# Side-chain substitutions in a minibinder against a DNA-binding protein

The target was a DNA-binding protein with this sequence: MTPEIEELLERAKLSQKAAANLLRDGFANFAASRAYYSMFYMALLLFKGLSFSTHSAVIAAYGKEFAKTKLLDPEFHRLLLEAQDRRNIGDYGMIGGIEEKEAQEIIDWSKKFSRAAEKYFTQAF

The starting minibinder had this sequence: MSIVEALEAFARGEISDEEARRYLERYLEYLKRLLEEDPEDFEEFRDDVRFIEAILKSGRLNKSKVRGALSLLKYSKEMFRRR

Structure prediction before any mutation:
């Protein structure tokens, strides 16, 4: 595994841990954001760190290359989009507009996606 | 002293609320400068900026705020170390 790929994996793991800690401490909006970033870094790992101009470009590339082809579960494309939508950058006070349950769902999605992406990555590369 | 070390020192009672807030303010200024210089490369740290601003506006530090800040900032410090 190259240093760049190892970095993406580590970023995904750190983001997921941060999300769990933030949710435990009552910061659901920030937990959702970190869980989304965990999923985002795993999507980038599937492209071996290829450069993209926007987050939406990475998610669209996942849809085209992995979901449409069924190389990975197409549901993860929907979950990536939903996680992106739930992330609310505009009003992140101490208590934001996302509920604890909604943030926990993104954390759960990140765990499932990480397992699937990691398994695919180790089998294909 | 790093921001993480300052918050831990506050949690142990070794520095005052005002001292810890000064470390938070300096770190906030640093993050804002990074975002101004390279907003795309540092985009994910916008959450850090907003969280620190919320803490500074919400009054005195307490156990919950410090734990939340440590959770966020330990992650961010590790990410900076790897850059």
């Amino acid at each position: 595994m190259t240093p760049e790929i190892e970095e993406l994996l580590e970023r995904a793991k750190l983001s997921q841990k941060a999300a769990a800690n933030l949710l435990r401490d009552g910061f659901a909006n920030f937990a959702a954001s970190r869980a989304y970033y965990s999923m985002f870094y795993m999507a980038l790992l599937l492209f071996k760190g290829l450069s993209f101009s926007t987050h939406s470009a990475v998610i669209a590339a996942y849809g085209k290359e992995f979901a449409k082809t069924k190389l990975l579960d197409p549901e993860f494309h929907r979950l990536l989009l939903e996680a992106q939508d739930r992330r609310n950058i505009g009003d992140y006070g101490m208590i934001g507009g996302i509920e604890e349950k909604e943030a926990q769902e993104i954390i759960d999605w990140s765990k499932k996606f990480s397992r699937a992406a990691e398994k695919y990555f180790t089998q294909a590369f | 002293m790093s921001i993480v070390e300052a918050l831990e020192a506050f949690a142990r009672g070794e520095i005052s609320d005002e001292e810890a807030r000064r470390y938070l303010e300096r770190y906030l200024e640093y993050l804002k400068r990074l975002l101004e210089e390279d907003p795309e490369d540092f985009e994910e740290f916008r959450d850090d900026v907003r969280f620190i601003e919320a803490i500074l506006k919400s009054g005195r530090l307490n156990k919950s705020k410090v734990r939340g800040a440590l959770s966020l900032l330990k992650y961010s410090k590790e990410m900076f170390r790897r850059r």

Every structure and outcome described here came from computational prediction, and none was measured in a laboratory.

## 1. Leu72→Arg

Leu72, in the binder's fourth helix, lay against target Leu22 and Arg34. Replacing it with arginine yielded a binder predicted to grip the target far less firmly than the starting design did. No reliable bound arrangement emerged, probably because a positive charge was ill suited to a site between a leucine and another arginine. The starting sequence remained the working design.

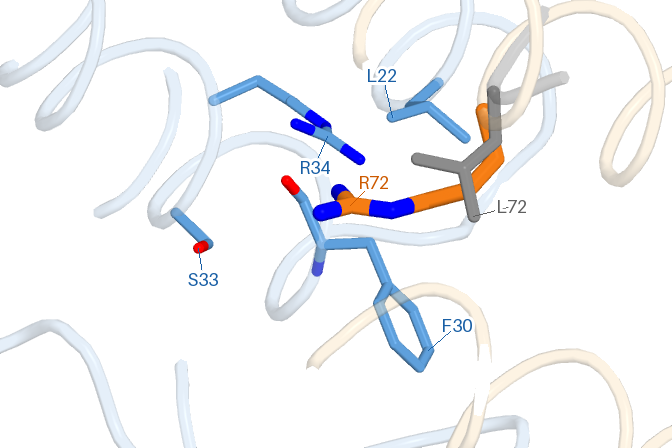
Leu72→Arg overlaid on the earlier pose, with the old side chain gray, the new one orange, and target Leu22, Phe30, Ser33 and Arg34 blue. Only one of the repeated predictions is pictured each time, with dashes for its possible hydrogen bonds; the text follows the consensus of the predictions, so the two can differ.

## 2. Glu44→Ala, Phe51→Ile and Tyr75→Val

In binder helix 3, Glu44 formed a salt bridge with target Arg34, touched Tyr37 and hydrogen-bonded to Tyr41, while Phe51 met target Phe27, Phe30 and Met94. In helix 4, Tyr75 covered target Leu14, Ala18 and Arg34 and hydrogen-bonded to Ser15.

By the model's reckoning, this mutant was a much weaker binder than the working design. It could not be placed with confidence and was discarded. Shrinking three interface side chains together likely removed too much support.

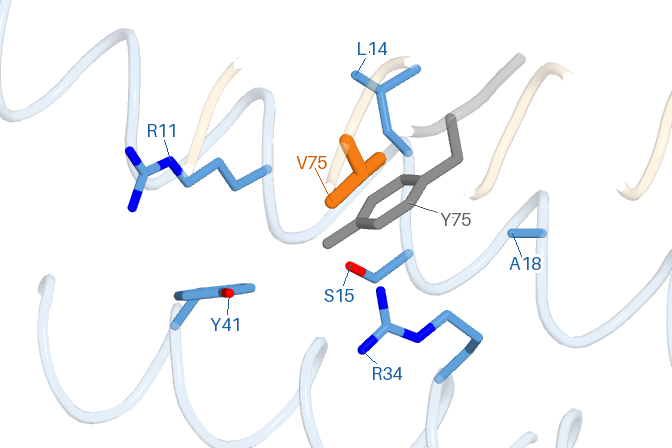
Tyr75→Val beside target Leu14, Ser15, Ala18 and Arg34.

## 3. Phe51→Ile, Leu61→Gly and Arg67→Lys

Binder Phe51 rested on target Phe27, Phe30 and Met94, whereas the loop residue Leu61 had no lasting contact. Arg67, in helix 4, paired with target Asp25 near Arg24. The computed verdict was essentially unchanged binding, and the working design stood.

Ile51 retained only target Phe30, Lys67 merely brushed target Phe27, and binder Ser71 left target Leu22. Preserving hydrophobicity at 51 and positive charge at 67 may have been sufficient.

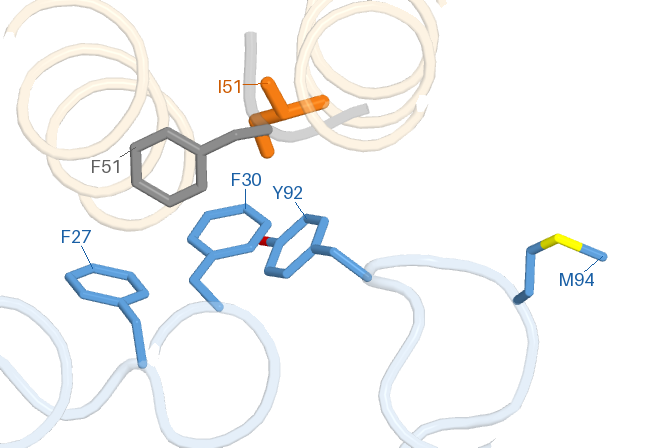
Phe51→Ile beside target Phe27, Phe30, Tyr92 and Met94.

## 4. Lys65→Arg, Gly68→Asn and Glu78→Leu

Along binder helix 4, Lys65 grazed target Phe27, Gly68 lay just within reach of target Leu22, Asp25 and Phe27, and Glu78 leaned on target Leu14. The mutant's predicted grip was far looser than before, and it was dropped. No dependable pose was found. Crowding at position 68 was one possible cause, since glycine fits where larger residues cannot.

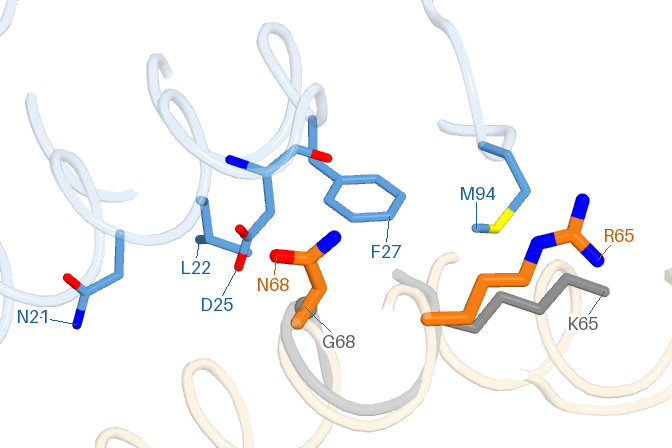
Gly68→Asn and Lys65→Arg overlaid on the earlier pose, near target Leu22, Asp25 and Phe27.

## 5. Arg50→His, Ala54→Ser and Arg67→Glu

In binder helix 3, Arg50 lightly touched target Phe30 and Ile89, and Ala54 sat against target Gly93 and Met94. Binder Arg67 paired with target Asp25. With these substitutions, the complex was expected to be less stable, and none was kept. The binding geometry was uncertain, but Glu67 may have turned attraction to target Asp25 into repulsion.

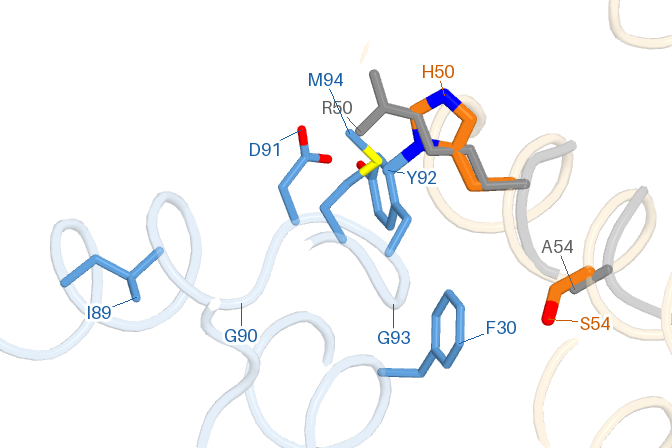
Arg50→His and Ala54→Ser near target Phe30, Ile89, Gly93 and Met94.

## 6. Asp48→Glu, Arg67→Met and Ser71→Gly

Asp48, in binder helix 3, formed a salt bridge with target Arg34. In helix 4, Arg67 paired with target Asp25 and Ser71 touched target Leu22. Predicted affinity worsened sharply, and the mutant was set aside. It had no well-defined pose. Loss of the charge at 67 and a helix-loosening glycine at 71 were both plausible contributors.

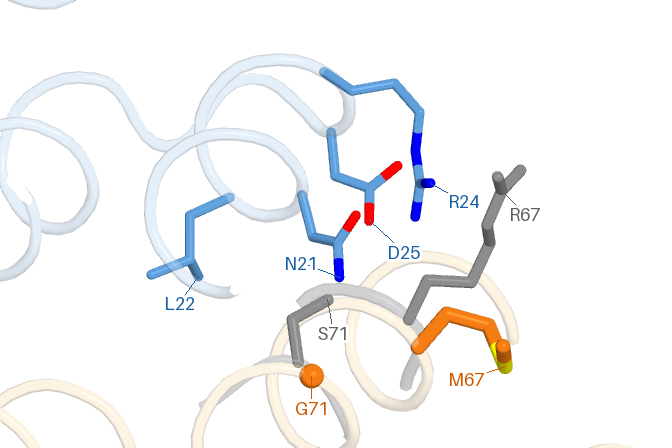
Ser71→Gly and Arg67→Met overlaid on the earlier pose, near target Leu22, Arg24 and Asp25.

## 7. Lys65→Met

Lys65, in binder helix 4, made only glancing contact with target Phe27. Methionine yielded a binder predicted to grip more firmly, and this mutant became the working design.

Met65 touched that ring just as lightly. Elsewhere, binder Arg50 gained hydrogen bonds to the backbone of target Gly90 and Gly93, and binder Arg82 stopped resting on target Glu7. An uncharged side chain may have suited the aromatic neighbour better, although the local contacts did not explain the gain.

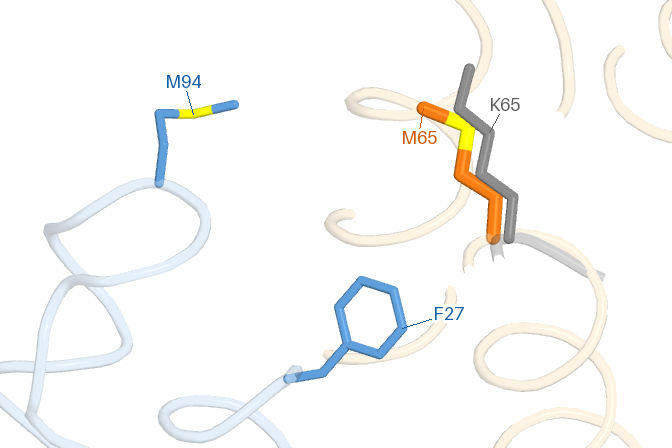
Lys65→Met beside target Phe27 and Met94.

## 8. Arg50→Phe

Binder Arg50 now lay on target Phe30, formed a salt bridge with Asp91 and hydrogen-bonded to the target backbone at Gly90, Asp91 and Gly93. The model rated the mutant about as good a binder as the working design, so arginine stayed. Phe50 settled against target Phe30 and Gly93, suggesting that nonpolar contact could make up for the lost polar bonds.

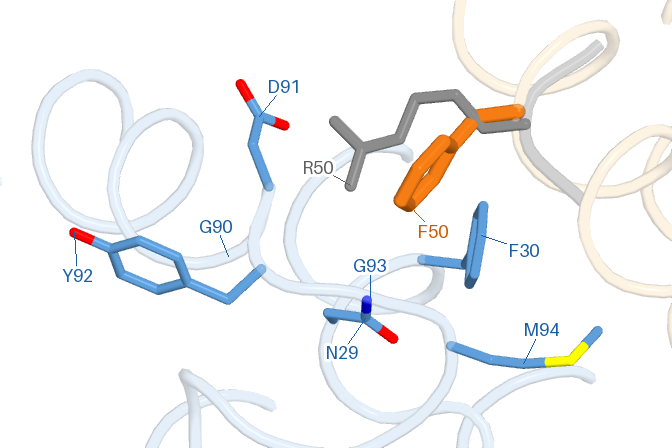
Arg50→Phe beside target Phe30, Gly90, Asp91 and Gly93.

## 9. Arg67→Tyr

Binder Arg67 lay against target Asp25 in a salt bridge. The predicted verdict on tyrosine was greatly reduced binding, and arginine was retained. No trustworthy pose resulted. Since lysine had been tolerated in mutant 3, the likely problem was the exchange of a flexible, positive side chain for a bulky neutral ring.

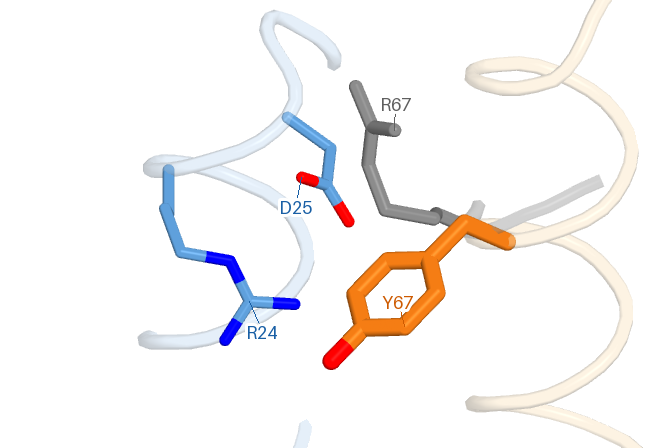
Arg67→Tyr overlaid on the earlier pose, near target Arg24 and Asp25.

## 10. Met65→Trp, Gly68→Asp and Tyr75→Leu

Binder Met65 and Gly68 skimmed the surface around target Phe27, while Tyr75 contacted target Leu14, Ser15 and Arg34. The mutant's modelled grip was looser than before, and it was not adopted.

Trp65 lay on target Asp25 and Phe27, and Asp68 reached target Leu22 but brought its negative charge close to Asp25. Leu75 kept target Leu14 and Arg34 while losing the hydrogen bond to Ser15. Repulsion and the missing bond may have outweighed the added packing.

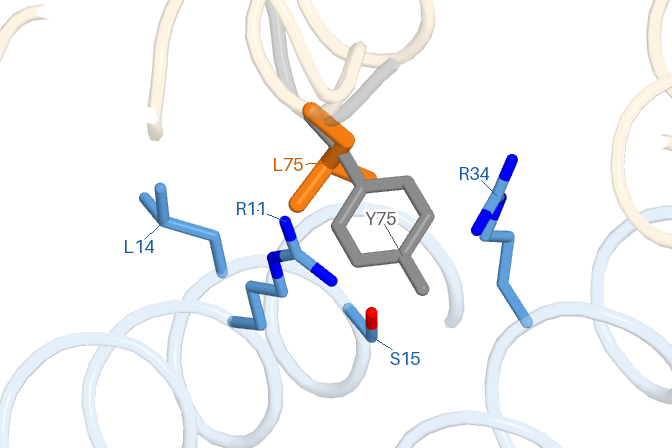
Tyr75→Leu near target Leu14, Ser15 and Arg34, with the old binder overlaid on the new pose.

## 11. Leu72→Ile

Binder Leu72 still sat against target Leu22 and Arg34. With isoleucine there, the complex was expected to be less stable, so leucine stayed. Ile72 touched target Leu22 and Phe30 but not Arg34, and binder Glu44 lost a backbone hydrogen bond with that arginine, although new salt bridges formed nearby. As the two isomers are similarly hydrophobic, shape probably made the difference.

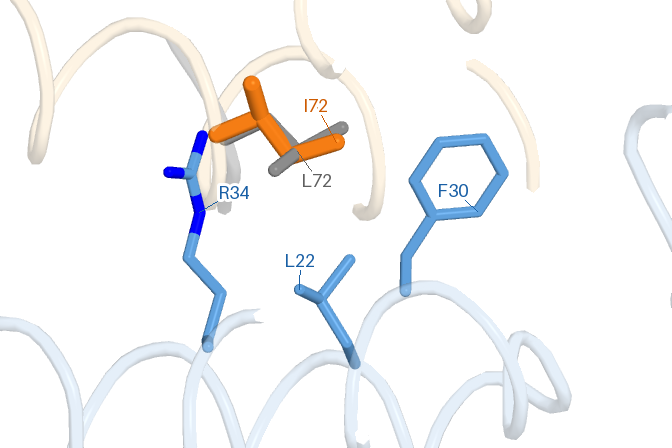
Leu72→Ile beside target Leu22, Phe30 and Arg34.

## 12. Leu72→Ser

The same leucine, bridging target Leu22 and Arg34, was next replaced by a small polar residue. Computed affinity worsened, and the working design was unchanged. Binder Ser72 and Ser76 both hydrogen-bonded to target Arg34, but position 72 no longer reached target Leu22. The new bonds apparently could not replace leucine's nonpolar fit.

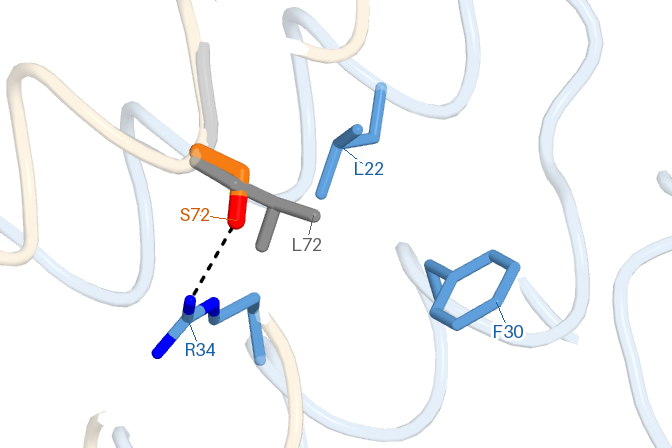
Leu72→Ser beside target Leu22, Phe30 and Arg34.

## 13. Glu44→Ile, Arg50→Val and Glu78→Arg

Binder Glu44 engaged target Arg34, Tyr37 and Tyr41, and Arg50 held target Phe30 and the segment around Asp91. Binder Glu78 touched target Leu14 near the like-charged Glu10. The substitutions yielded a binder predicted to grip far less firmly, and they were discarded.

The mutant could not be positioned reliably. Because position 50 had already tolerated a nonpolar residue, the loss of Glu44's polar contacts was a reasonable suspect, though it was never tested alone.

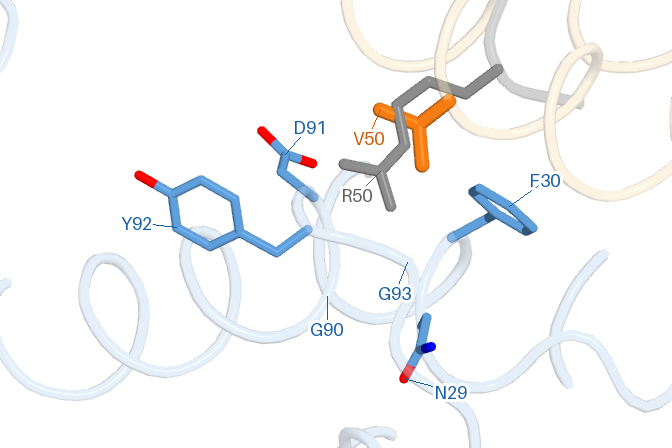
Arg50→Val beside target Phe30, Gly90, Asp91 and Gly93.

## 14. Phe51→Tyr

Phe51, in binder helix 3, nestled against target Phe27 and Phe30. By the model's reckoning, the tyrosine mutant was a much weaker binder, and phenylalanine stayed. No convincing complex was predicted. Isoleucine had been accepted here in mutant 3, so the likely cost was placing a hydroxyl in a hydrophobic patch with no room or partner for it.

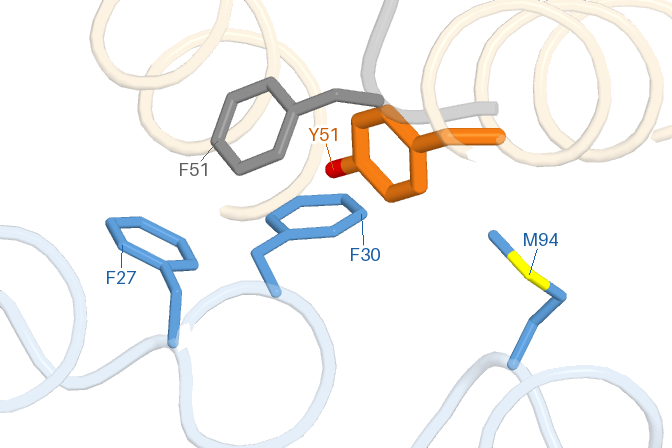
Phe51→Tyr beside target Phe27, Phe30 and Met94.

## 15. Met79→Val

Met79, at the end of binder helix 4, rested on target Arg11. The computed verdict on valine was improved binding, and it joined the working design. Val79 kept the same partner, while binder Asp47 moved away from the like charge of target Asp91 and binder Arg50 lost some contacts. These shifts offered no clear explanation, though a shorter side chain may have made the same contact with less loss of flexibility.

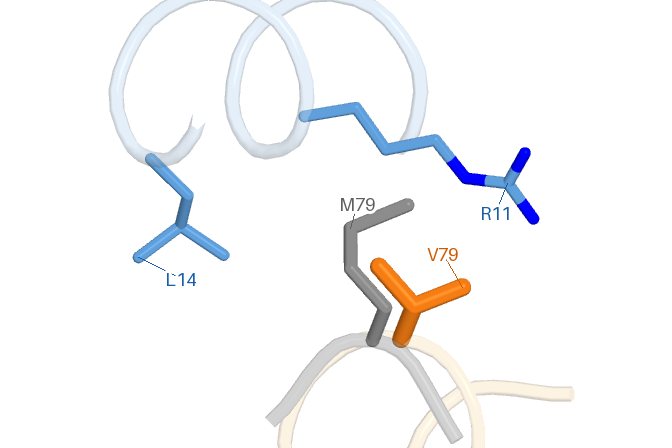
Met79→Val beside target Arg11 and Leu14.

## 16. Phe10→Tyr, Ala54→Met and Lys63→Pro

Binder Phe10, in helix 1, and Lys63, in helix 4, had no persistent target contact, while Ala54 touched target Met94. The mutant's predicted grip was tighter than before, and all three substitutions were carried forward.

Met54 reached target Phe27, whereas Tyr10 and Pro63 stayed off the interface. Binder Phe51 and Met65 lost contact with target Met94, and Tyr75 lost its hydrogen bond to target Ser15. Methionine's fit against the aromatic ring may have helped, but effects of the other substitutions on the binder's fold could not be excluded.

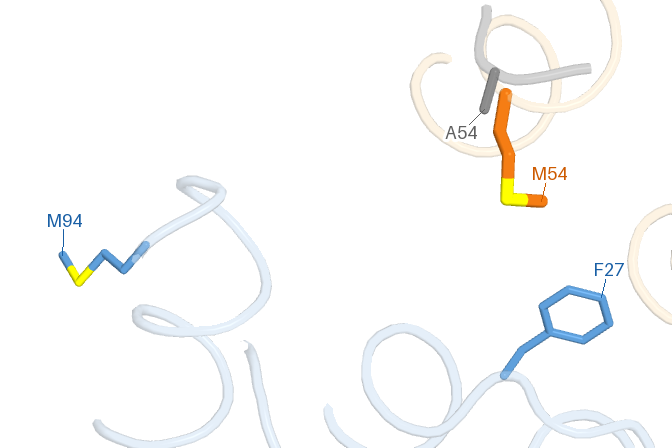
Ala54→Met beside target Phe27 and Met94.

## 17. Ser2→Asp, Phe45→Val and Ser71→Thr

Neither Ser2, near the binder's amino terminus, nor Phe45, in helix 3, consistently touched the target. Binder Ser71 lay on target Leu22. With these substitutions, the complex was expected to be more stable, and the mutant became the working design.

Thr71 contacted both target Ala18 and Leu22, while Asp2 and Val45 found no steady partners. Binder Glu43 gained a hydrogen bond to target His55, and Tyr75 regained its bond to target Ser15. Threonine's extra methyl group plausibly suited the nonpolar surface, although its contribution was not isolated.

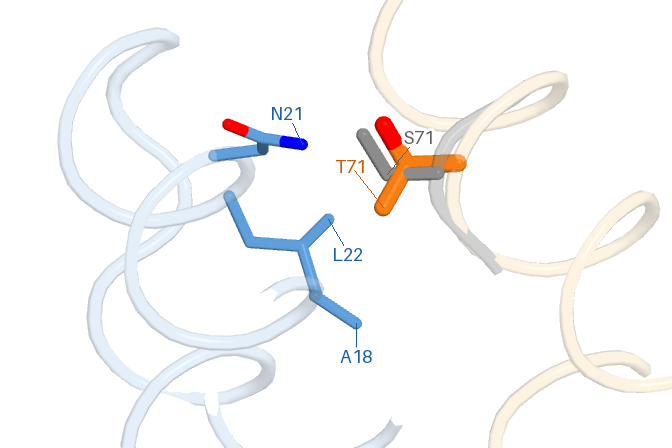
Ser71→Thr beside target Ala18, Asn21 and Leu22.

## 18. Arg67→Thr, Val79→Pro and Phe80→Ile

Binder Arg67 paired with target Asp25. Val79 rested on target Arg11, which Phe80, in the binder's following loop, only brushed. Predicted affinity worsened greatly, and the substitutions were rejected.

The binder shifted on the target. Ile80 met target Arg11 and Tyr41, but Thr67 and Pro79 scarcely reached the former partners. Binder Glu43 lost its hydrogen bonds to target Tyr37 and His55, and Glu44 its salt bridge to target Arg34. The missing charge at 67 and a helix-disturbing proline were both likely causes.

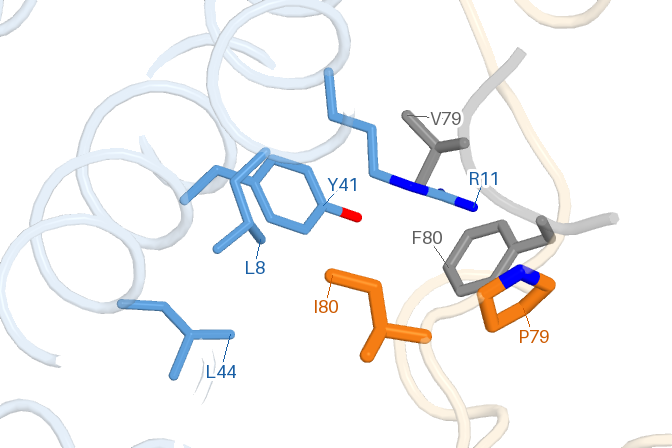
Phe80→Ile and Val79→Pro near target Arg11 and Tyr41, with the old binder overlaid on the new pose.

## The final design

Mutant 17 was the best overall, with a confidently modelled interface and far better predicted binding than the starting design. It carried Ser2→Asp, Phe10→Tyr, Phe45→Val, Ala54→Met, Lys63→Pro, Lys65→Met, Ser71→Thr and Met79→Val.

Its sequence was: MDIVEALEAYARGEISDEEARRYLERYLEYLKRLLEEDPEDFEEVRDDVRFIEMILKSGRLNPSMVRGALTLLKYSKEVFRRR

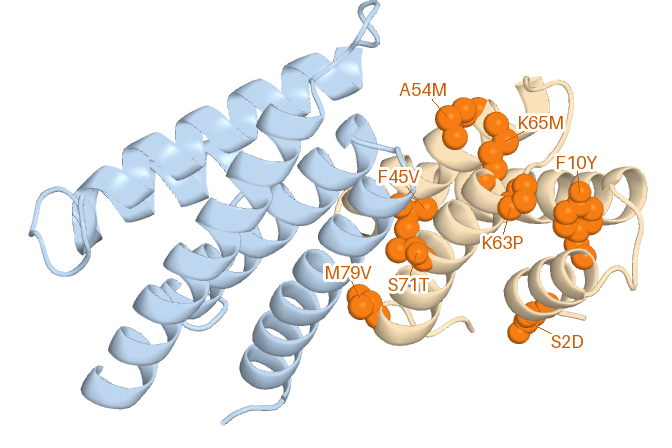
The final complex, with the target pale blue, the binder pale orange and side chains that differ from the start as orange spheres.

## What the target asked of a binder

The predictions favored an interface carried by binder helices 3 and 4, with a nonpolar centre. Phe51 lay on target Phe27 and Phe30, and Leu72, on target Leu22 and Arg34, outperformed every replacement tried. Around them, Met65 and Val79 each improved predicted binding alone, while Met54 and Thr71 added nonpolar contacts as parts of successful combinations.

The favored designs also kept a positive side chain at 67, near target Asp25, and Tyr75 against target Leu14 and Ser15. Acidic residues at 43, 44 and 47 faced target Arg11, Arg34, Arg87 and nearby hydroxyl groups, although neither these acids nor Tyr75 was varied alone. Position 50 accepted either arginine or phenylalanine.

The predictions argued against a hydroxyl on the ring at 51, a charged, polar or differently branched residue at 72, and removal of the positive charge at 67. More tentatively, because the evidence came from combined substitutions, they disfavored enlarging Gly68, making position 44 nonpolar, shrinking Tyr75 and placing proline at 79.